# A nanobody against an AbrB/MazE/SpoVT family domain

A tryptophan on a loop is the most distinctive residue of this site, which also offers methionines, threonines and several charged side chains. The target is an AbrB/MazE/SpoVT family DNA-binding domain-containing protein, possibly just one domain of it, and the binder is a nanobody. All structures and binding effects described here are computed, not measured.

Target sequence: MPLTEEVTFKACLQKGNRVQVPKAVRWRFRLESNQVLRVMVCPVDVRMSWETFYGRMDKSGRITIPKLTLSLLQNRARQQTLTGAAMEVTLEPT

Starting nanobody: DVQLQESGGGLVQAGGSLRLSCAASGSTAFSRLAGWWRQAPGKEREFVARIKRSRYIELADSVKGRFTISIDSAENTLALQMNRLKPEDTAVYYCFAYLDGNYWGQGTQVTVSS

Computed backbone of the complex, before any changes:
Amino acid sequence: MPLTEEVTFKACLQKGNRVQVPKAVRWRFRLESNQVLRVMVCPVDVRMSWETFYGRMDKSGRITIPKLTLSLLQNRARQQTLTGAAMEVTLEPT
Amino acid sequence: DVQLQESGGGLVQAGGSLRLSCAASGSTAFSRLAGWWRQAPGKEREFVARIKRSRYIELADSVKGRFTISIDSAENTLALQMNRLKPEDTAVYYCFAYLDGNYWGQGTQVTVSS
Repeated sequence: MPLTEEVTFKACLQKGNRVQVPKAVRWRFRLESNQVLRVMVCPVDVRMSWETFYGRMDKSGRITIPKLTLSLLQNRARQQTLTGAAMEVTLEPT
Repeated sequence: DVQLQESGGGLVQAGGSLRLSCAASGSTAFSRLAGWWRQAPGKEREFVARIKRSRYIELADSVKGRFTISIDSAENTLALQMNRLKPEDTAVYYCFAYLDGNYWGQGTQVTVSS
């Protein structure tokens, strides 16, 4: 189902540059695997360095953050890796 | 390209009020994410208030019940109403917008005397 309103959740950045969309969010908004989502993301600790990308949710409900997007976020956080960091994730209507 | 300009800062006694305004050069500047951050001397810049899609508001715990954020679409301005000000609210306040990129204003000084 296409989103009709935005939804925000927190997720840890997993190895493989993935964030888990919570089961409650996926069910409430009837999100489907391979659905294209507009994703706005920021590390929670920074909260002032936002990036947006289009991604697809896999069968397990994970979205992979593109390498370029993650590099920009890491540089602004002055960290070599954000793996394990808490991320604020917003799925936006398109 | 978005340009942001803050105004309304100044010196105020504790318990007083100030209203900050942020004018934007683009008509849609505040349509995605807009907000206020502040930085006190010797501290990191910290979140104060934000509004997403002119609808979803979040305030930092330290300012809940005292500060209000709003957008005037006709004037293309973002406002921060600050009531019951405390000395710990003393900081440079920055307007922020995220649209096609991250945009910051130059900051306006707020000083709260006891």

Numbering is sequential along each chain and follows no antibody scheme. Each candidate is built from and compared with the working design, the best one so far.

## The target's Trp50 loop and neighbouring strands

With tyrosine in place of Arg32 and threonine in place of Leu33, both in the binder's CDR1, predicted binding gets much worse. Arg32 normally forms a salt bridge with target Glu92, hydrogen-bonds to target Thr52 and packs against that threonine and Met40, despite the nearby positive charge of target Arg38. Leu33 rests on target Trp50. The candidate has no reliable pose, and the two mutations cannot be judged separately.

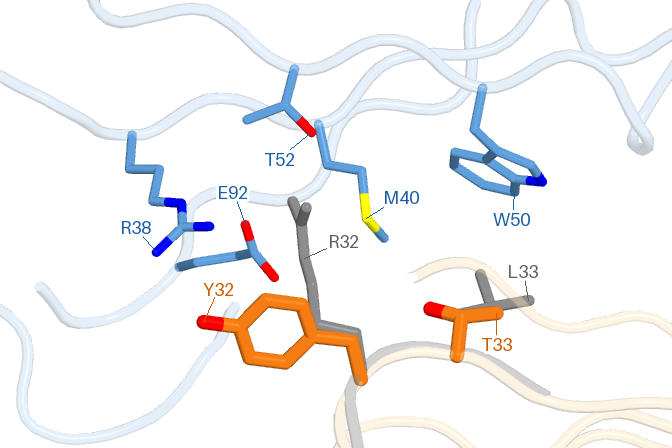
Tyr32 and Thr33 are overlaid on the earlier pose near target Trp50, Thr52 and Glu92, with old side chains gray, new ones orange and target residues blue. Only one of the repeated predictions is pictured each time, with dashes for its possible hydrogen bonds; the text counts only contacts that most of the models share.

Alanine in place of Asn102, in CDR3, also brings a large predicted loss. The asparagine hydrogen-bonds to the backbone of target Trp50, which a methyl group cannot do. No convincing complex emerges, suggesting that this polar side chain helps seat the starting design.

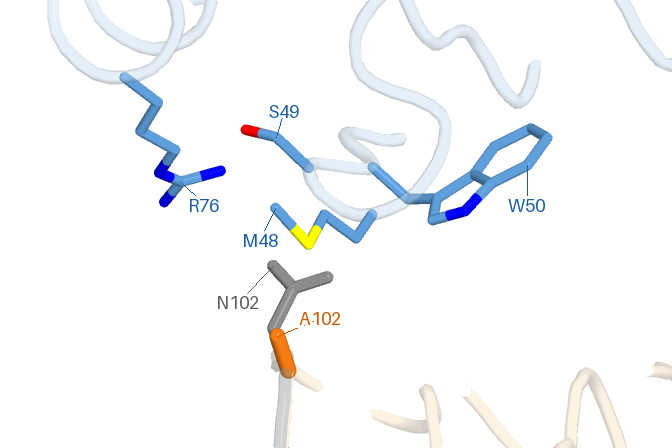
Ala102 is overlaid on the earlier pose beside target Ser49 and Trp50.

The variant with alanine in place of Arg32 and glutamate in place of CDR2's Arg55 is severely impaired in modelled binding. Arg55 only grazes target Glu5, whereas Arg32 has a salt bridge and hydrogen bond that alanine cannot supply. That makes position 32 the likelier cause, although the pose is too uncertain to tell.

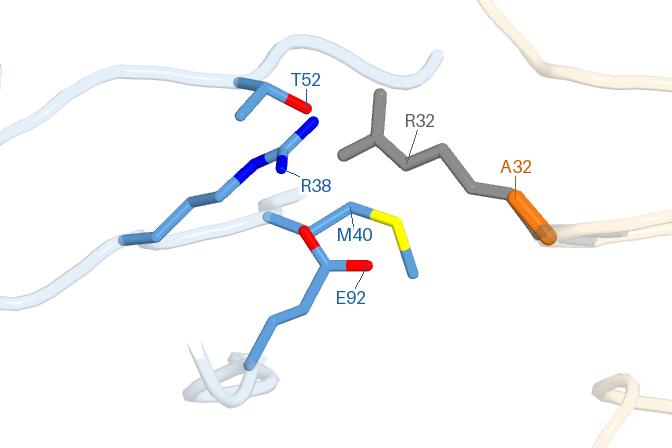
Ala32 is overlaid on the earlier pose near target Arg38, Thr52 and Glu92.

For glutamate in place of CDR2's Tyr56 with threonine in place of Asn102, the model expects binding to fall sharply. Tyr56 packs against target Glu6, where another acid could be repelled, and threonine may be too short to reach the target backbone. Without a dependable pose, both explanations remain inferences.

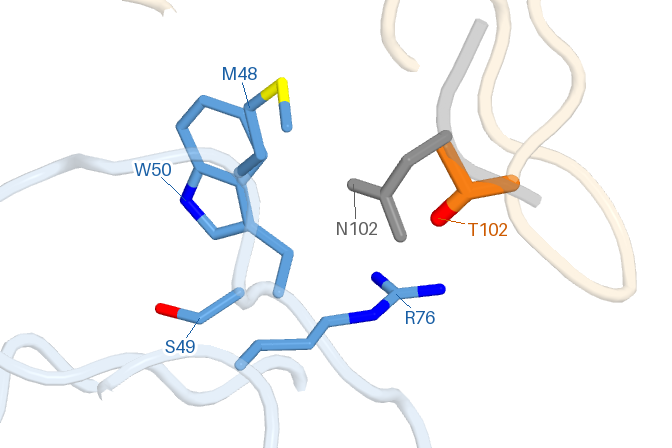
Thr102 is shown near target Met48, Ser49 and Trp50.

When it comes to tyrosine in place of Arg32 alone, predicted binding gets worse. Tyrosine can pack and donate a hydrogen bond, but it has no positive charge for target Glu92. The placement is again uncertain. The loss is smaller than when Thr33 accompanies it, so that mutation probably adds a cost of its own.

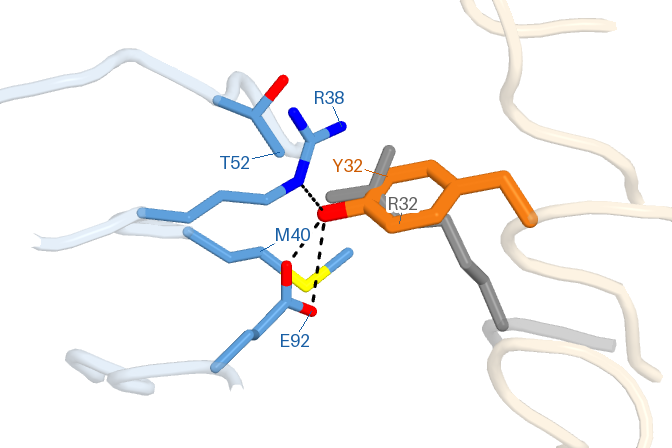
Tyr32 is shown with target Arg38, Met40, Thr52 and Glu92.

Leucine in place of Arg32, together with phenylalanine in place of Asn102, worsens computed binding greatly. Neither hydrophobic side chain can reproduce the original hydrogen bonds to target Thr52 and Trp50, and the model finds no settled alternative arrangement.

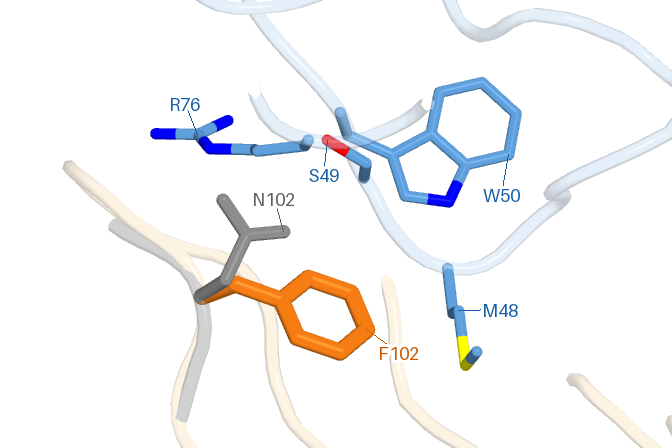
Phe102 is overlaid on the earlier pose near target Ser49, Trp50 and Arg76.

The candidate with proline in place of Leu33 and lysine in place of Asn102 is predicted to be heavily impaired. Both original residues touch target Trp50. Proline could distort CDR1, and lysine puts a long, charged chain where a compact amide sat, but no trustworthy pose is available to distinguish these effects.

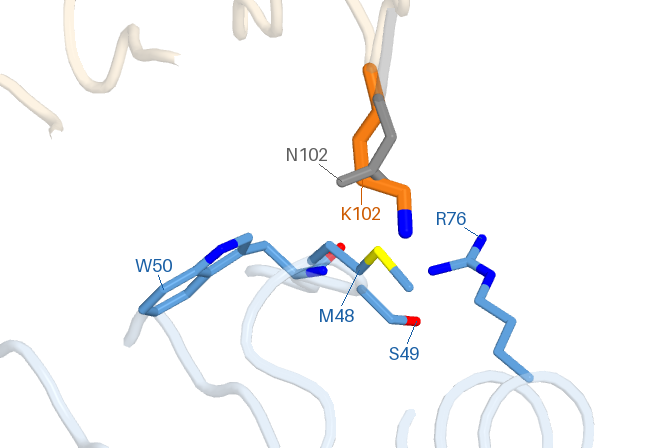
Lys102 is overlaid on the earlier pose near target Trp50 and Arg76.

## CDR1, CDR2 and the target's acidic residues

For leucine in place of Arg32 with serine in place of CDR2's Lys52, the model expects a steep fall in binding. Lys52 packs on target Glu6 and hydrogen-bonds to target Thr8 and Thr90, probably beyond serine's reach. The complex is poorly defined, and the missing arginine could account for much of the loss.

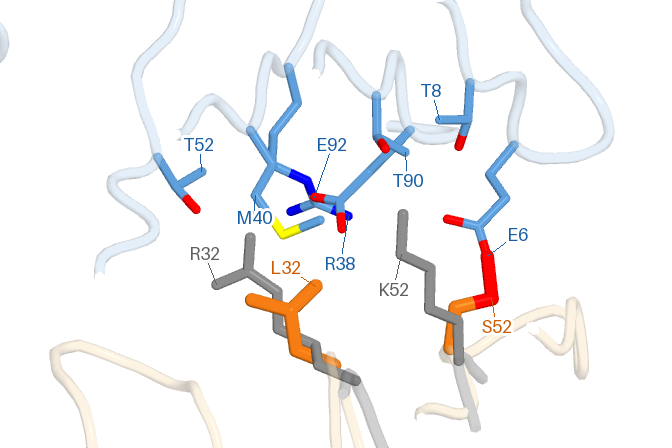
Leu32 and Ser52 are shown with target Glu6, Thr8, Thr52, Thr90 and Glu92.

With aspartate in place of CDR2's Glu58, predicted binding stays about where it was. The shorter acid keeps the salt bridge to target Arg47 and no longer lies close to the like charge of target Glu88, while the binder's framework Trp37 gains contact with target Trp50. These shifts bring no clear benefit, and the working design keeps Glu58.

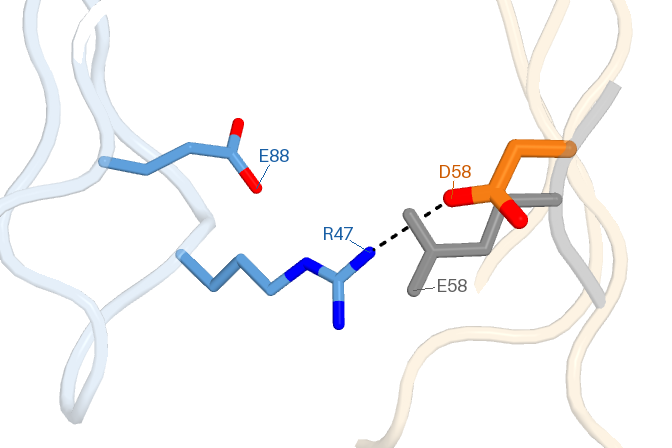
Asp58 is shown with target Arg47 and Glu88.

Histidine in place of Arg32 and lysine in place of CDR2's Arg53 together bring a large computed loss. Arg53 packs against target Glu6 and Pro93, and lysine at least preserves its charge. Histidine, shorter than arginine and mostly neutral, is a poor substitute opposite target Glu92. It is the stronger suspect, though no firm pose supports this.

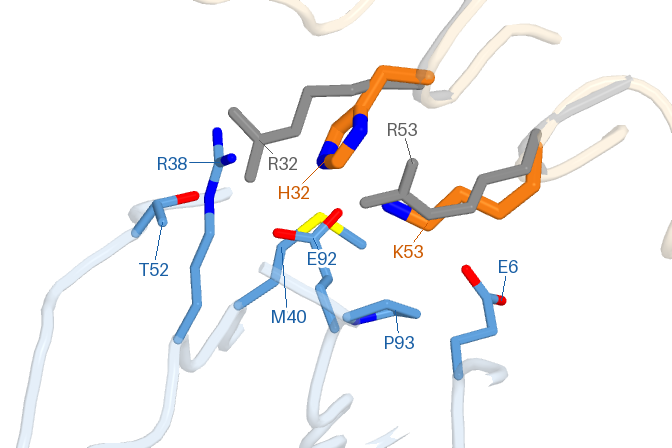
His32 and Lys53 are overlaid on the earlier pose near target Glu6, Glu92 and Pro93.

The variant with leucine in place of Lys52 and threonine in place of Ile57, both in CDR2, is improved in predicted binding. Leu52 still packs on target Glu6 but gives up the hydrogen bonds to target Thr8 and Thr90, and the binder's Tyr56 loses contact with that glutamate. Position 57 makes no steady target contact before or after. The contacts do not explain the gain, but the lysine's hydrogen bonds appear dispensable. Both mutations enter the working design.

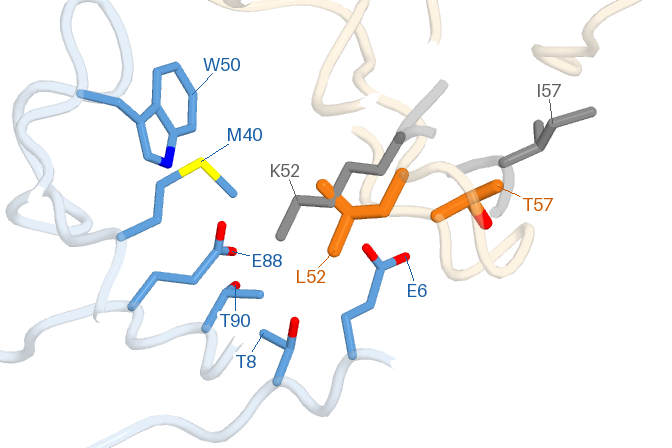
Leu52 and Thr57 are shown with target residues including Glu6, Thr8 and Thr90.

For isoleucine in place of Arg32 with aspartate in place of CDR2's Ser54, the model expects binding to drop greatly. In the working design, Ser54 nestles against target Glu6 and hydrogen-bonds to it through both side chain and backbone. Aspartate would set acid against acid, while isoleucine cannot form a salt bridge with target Glu92. The resulting pose is unreliable.

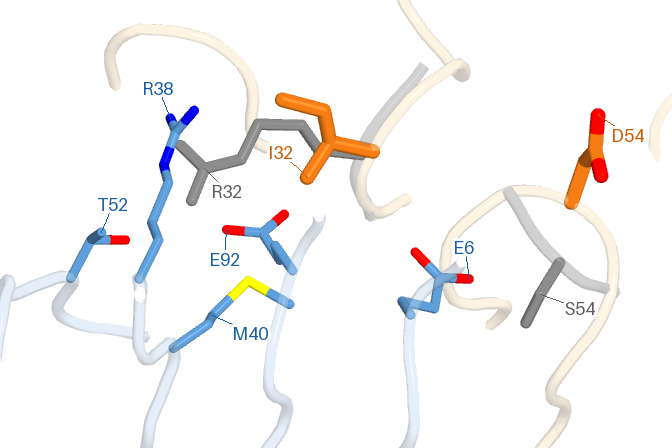
Ile32 and Asp54 are overlaid on the earlier pose near target Glu6, Thr52 and Glu92.

With glutamine in place of both Arg32 and Leu52, predicted binding gets far worse. Glutamine can hydrogen-bond, but it offers neither arginine's charge for target Glu92 nor leucine's nonpolar surface beside target Glu6. The model cannot place this candidate with assurance, and either change may contribute.

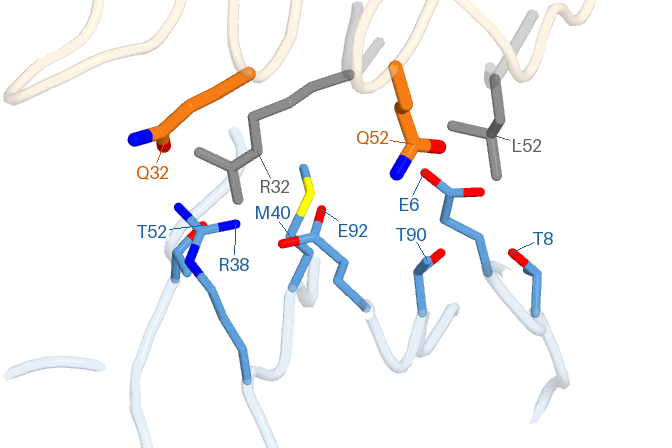
Gln32 and Gln52 are shown with target Glu6, Thr8, Thr52 and Glu92.

## Around target Met40, Met48 and Trp50

Valine in place of Leu33, along with serine in place of Tyr56, improves modelled binding. Leu33 by now packs on target Met40 as well as Trp50, and the smaller valine retains both contacts. Tyr56 has come to rest on target Thr8, whereas serine has no lasting contact. Less bulk may let the surfaces fit more comfortably, but neither mutation can be credited alone. Both are carried forward.

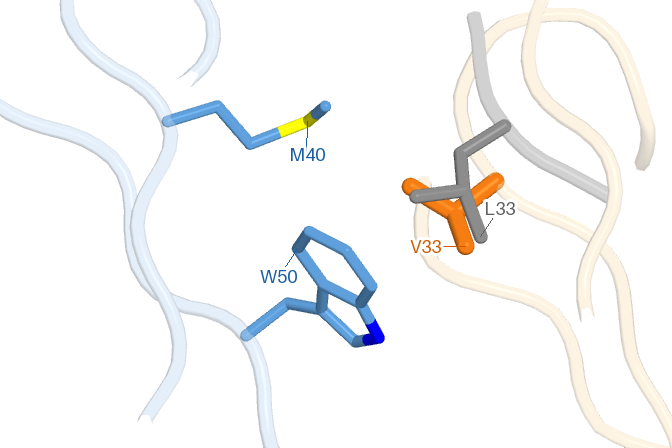
Val33 is shown with target Met40 and Trp50.

The variant with leucine in place of Glu58 is improved in computed binding. In the working design, the glutamate forms a salt bridge with target Lys10 but lies near target Glu88. Leucine trades both interactions for packing on target Met48, and the binder's framework Glu44 gains a salt bridge with target Arg78. Since aspartate also escapes the like charge without clear benefit, the new contacts are the likelier source of the gain. Leu58 joins the working design.

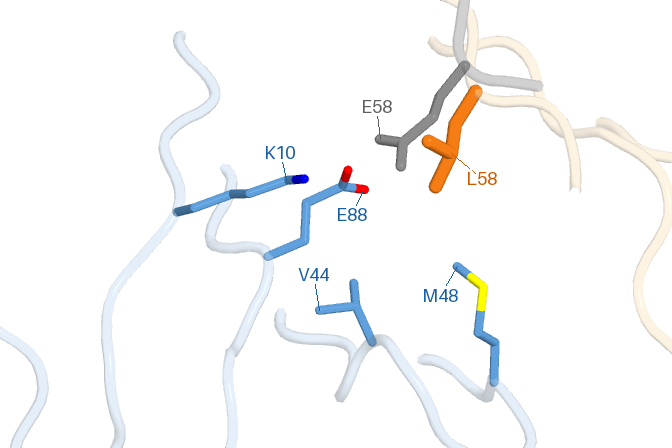
Leu58 is shown with target Lys10, Val44, Met48 and Glu88.

For threonine in place of Arg32 with tyrosine in place of Leu52, the model expects a large fall in binding. Threonine lacks the charge and reach to pair with target Glu92, and an aromatic ring may crowd the spot where Leu52 now packs on target Thr8. No credible pose emerges to test either idea.

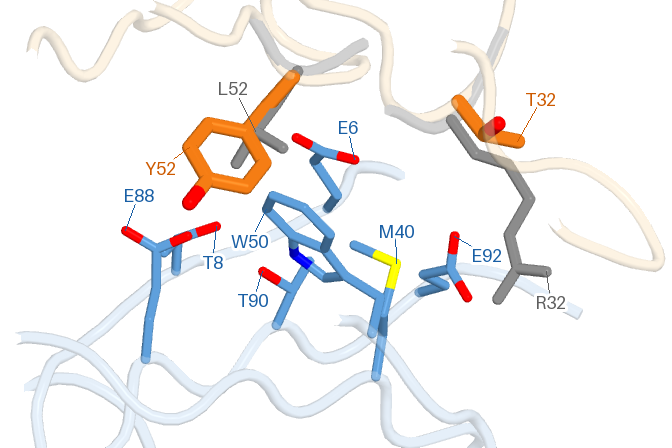
Thr32 and Tyr52 are overlaid on the earlier pose near target Glu6, Thr8 and Glu92.

With alanine in place of Val33 and tyrosine in place of Leu58, predicted binding gets worse. Alanine still touches target Trp50 but loses Met40, and the neighbouring Arg32 stops packing on target Thr52. Tyrosine keeps target Met48 and adds Val44. Thinner packing at CDR1 plausibly outweighs that addition, although the mutations are not tested apart.

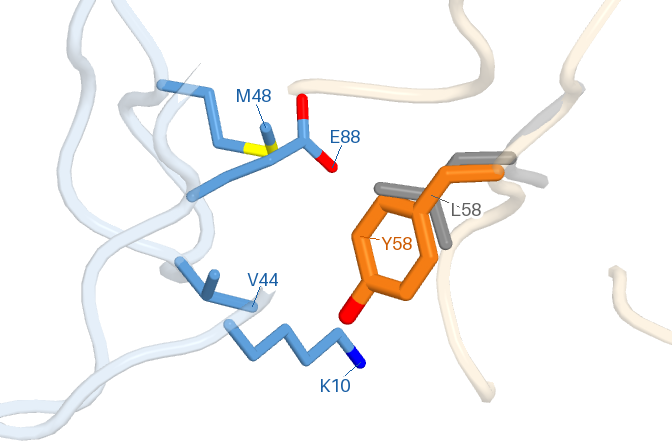
Tyr58 is shown with target Lys10, Val44, Met48 and Glu88.

Tyrosine in place of Arg32, paired with glutamine in place of Ser54, worsens modelled binding severely. Tyrosine again removes the charge facing target Glu92, and glutamine may be too long for serine's close fit against target Glu6. The complex has no well-defined arrangement.

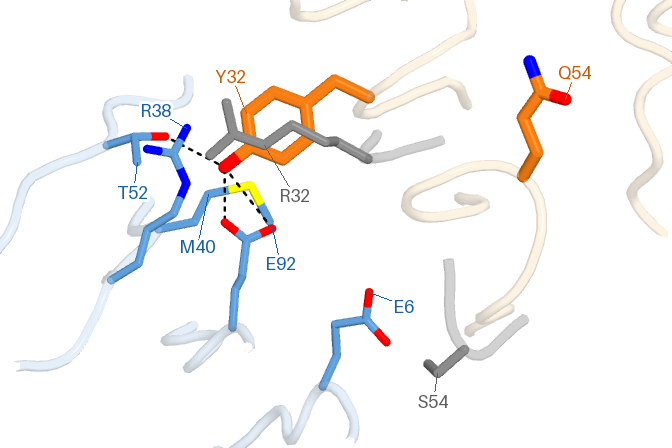
Tyr32 and Gln54 are shown with target Glu6, Thr52 and Glu92.

The variant with histidine in place of CDR2's Arg50 is strongly impaired in predicted binding. Histidine still packs on target Trp50, but the salt bridge to target Glu88 becomes a hydrogen bond. The binder's Phe47 and Leu58 both lose target Met48, and Arg32 stops packing on target Thr52. New contacts, from Phe47 to target Arg47 and from Asn102 to target Ser49 and the Trp50 backbone, do not compensate. The arginine's charge and length appear to hold the surrounding interface in position.

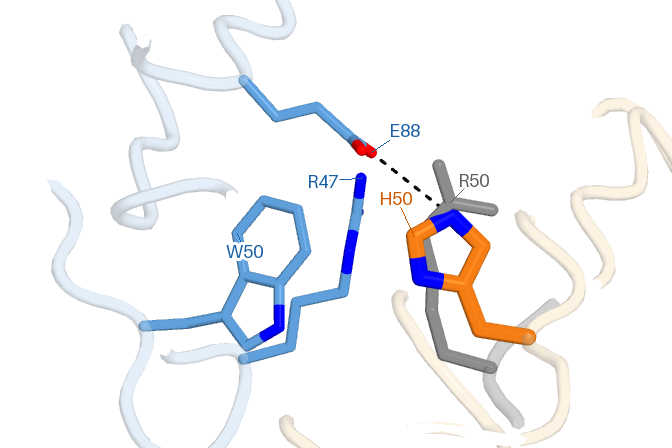
His50 is shown with target Arg47, Trp50 and Glu88.

## The whole interface

The best design carries Val33, Leu52, Ser56, Thr57 and Leu58. It is predicted to bind far better than the starting nanobody, with a confidently modelled interface.

Final nanobody: DVQLQESGGGLVQAGGSLRLSCAASGSTAFSRVAGWWRQAPGKEREFVARILRSRSTLLADSVKGRFTISIDSAENTLALQMNRLKPEDTAVYYCFAYLDGNYWGQGTQVTVSS

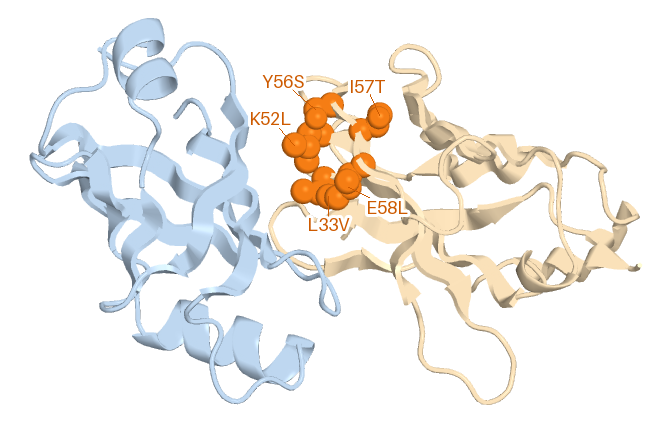
The final complex is shown with the target pale blue, the binder pale orange and the side chains that differ from the start as orange spheres.

The predictions favor a hydrophobic centre supported by two binder arginines, Arg32 facing target Glu92 and Thr52, and Arg50 facing target Glu88. Replacing either one alone lowers predicted binding, and no accompanying mutation rescues the loss of Arg32.

Target Trp50, Met40 and Met48 are best served by aliphatic and aromatic side chains. The binder supplies Val33 and Leu58 along with Trp37, Phe47, Phe96 and Tyr98, although those four are never varied. Tyr98 also hydrogen-bonds to target Thr52. At binder position 58, leucine is favored over an acid. On the evidence of paired mutations, the predictions also favor leucine at 52 against target Thr8, a small serine at 54 against target Glu6, and no need for an aromatic ring at 56.

The changes to avoid are removing either arginine's charge and, less certainly, putting alanine, threonine or proline at 33 or an acid beside target Glu6. Binder Asn102 is also best retained: every candidate replacing it fares far worse in the predictions, even though its hydrogen bond is not a steady feature of the final complex.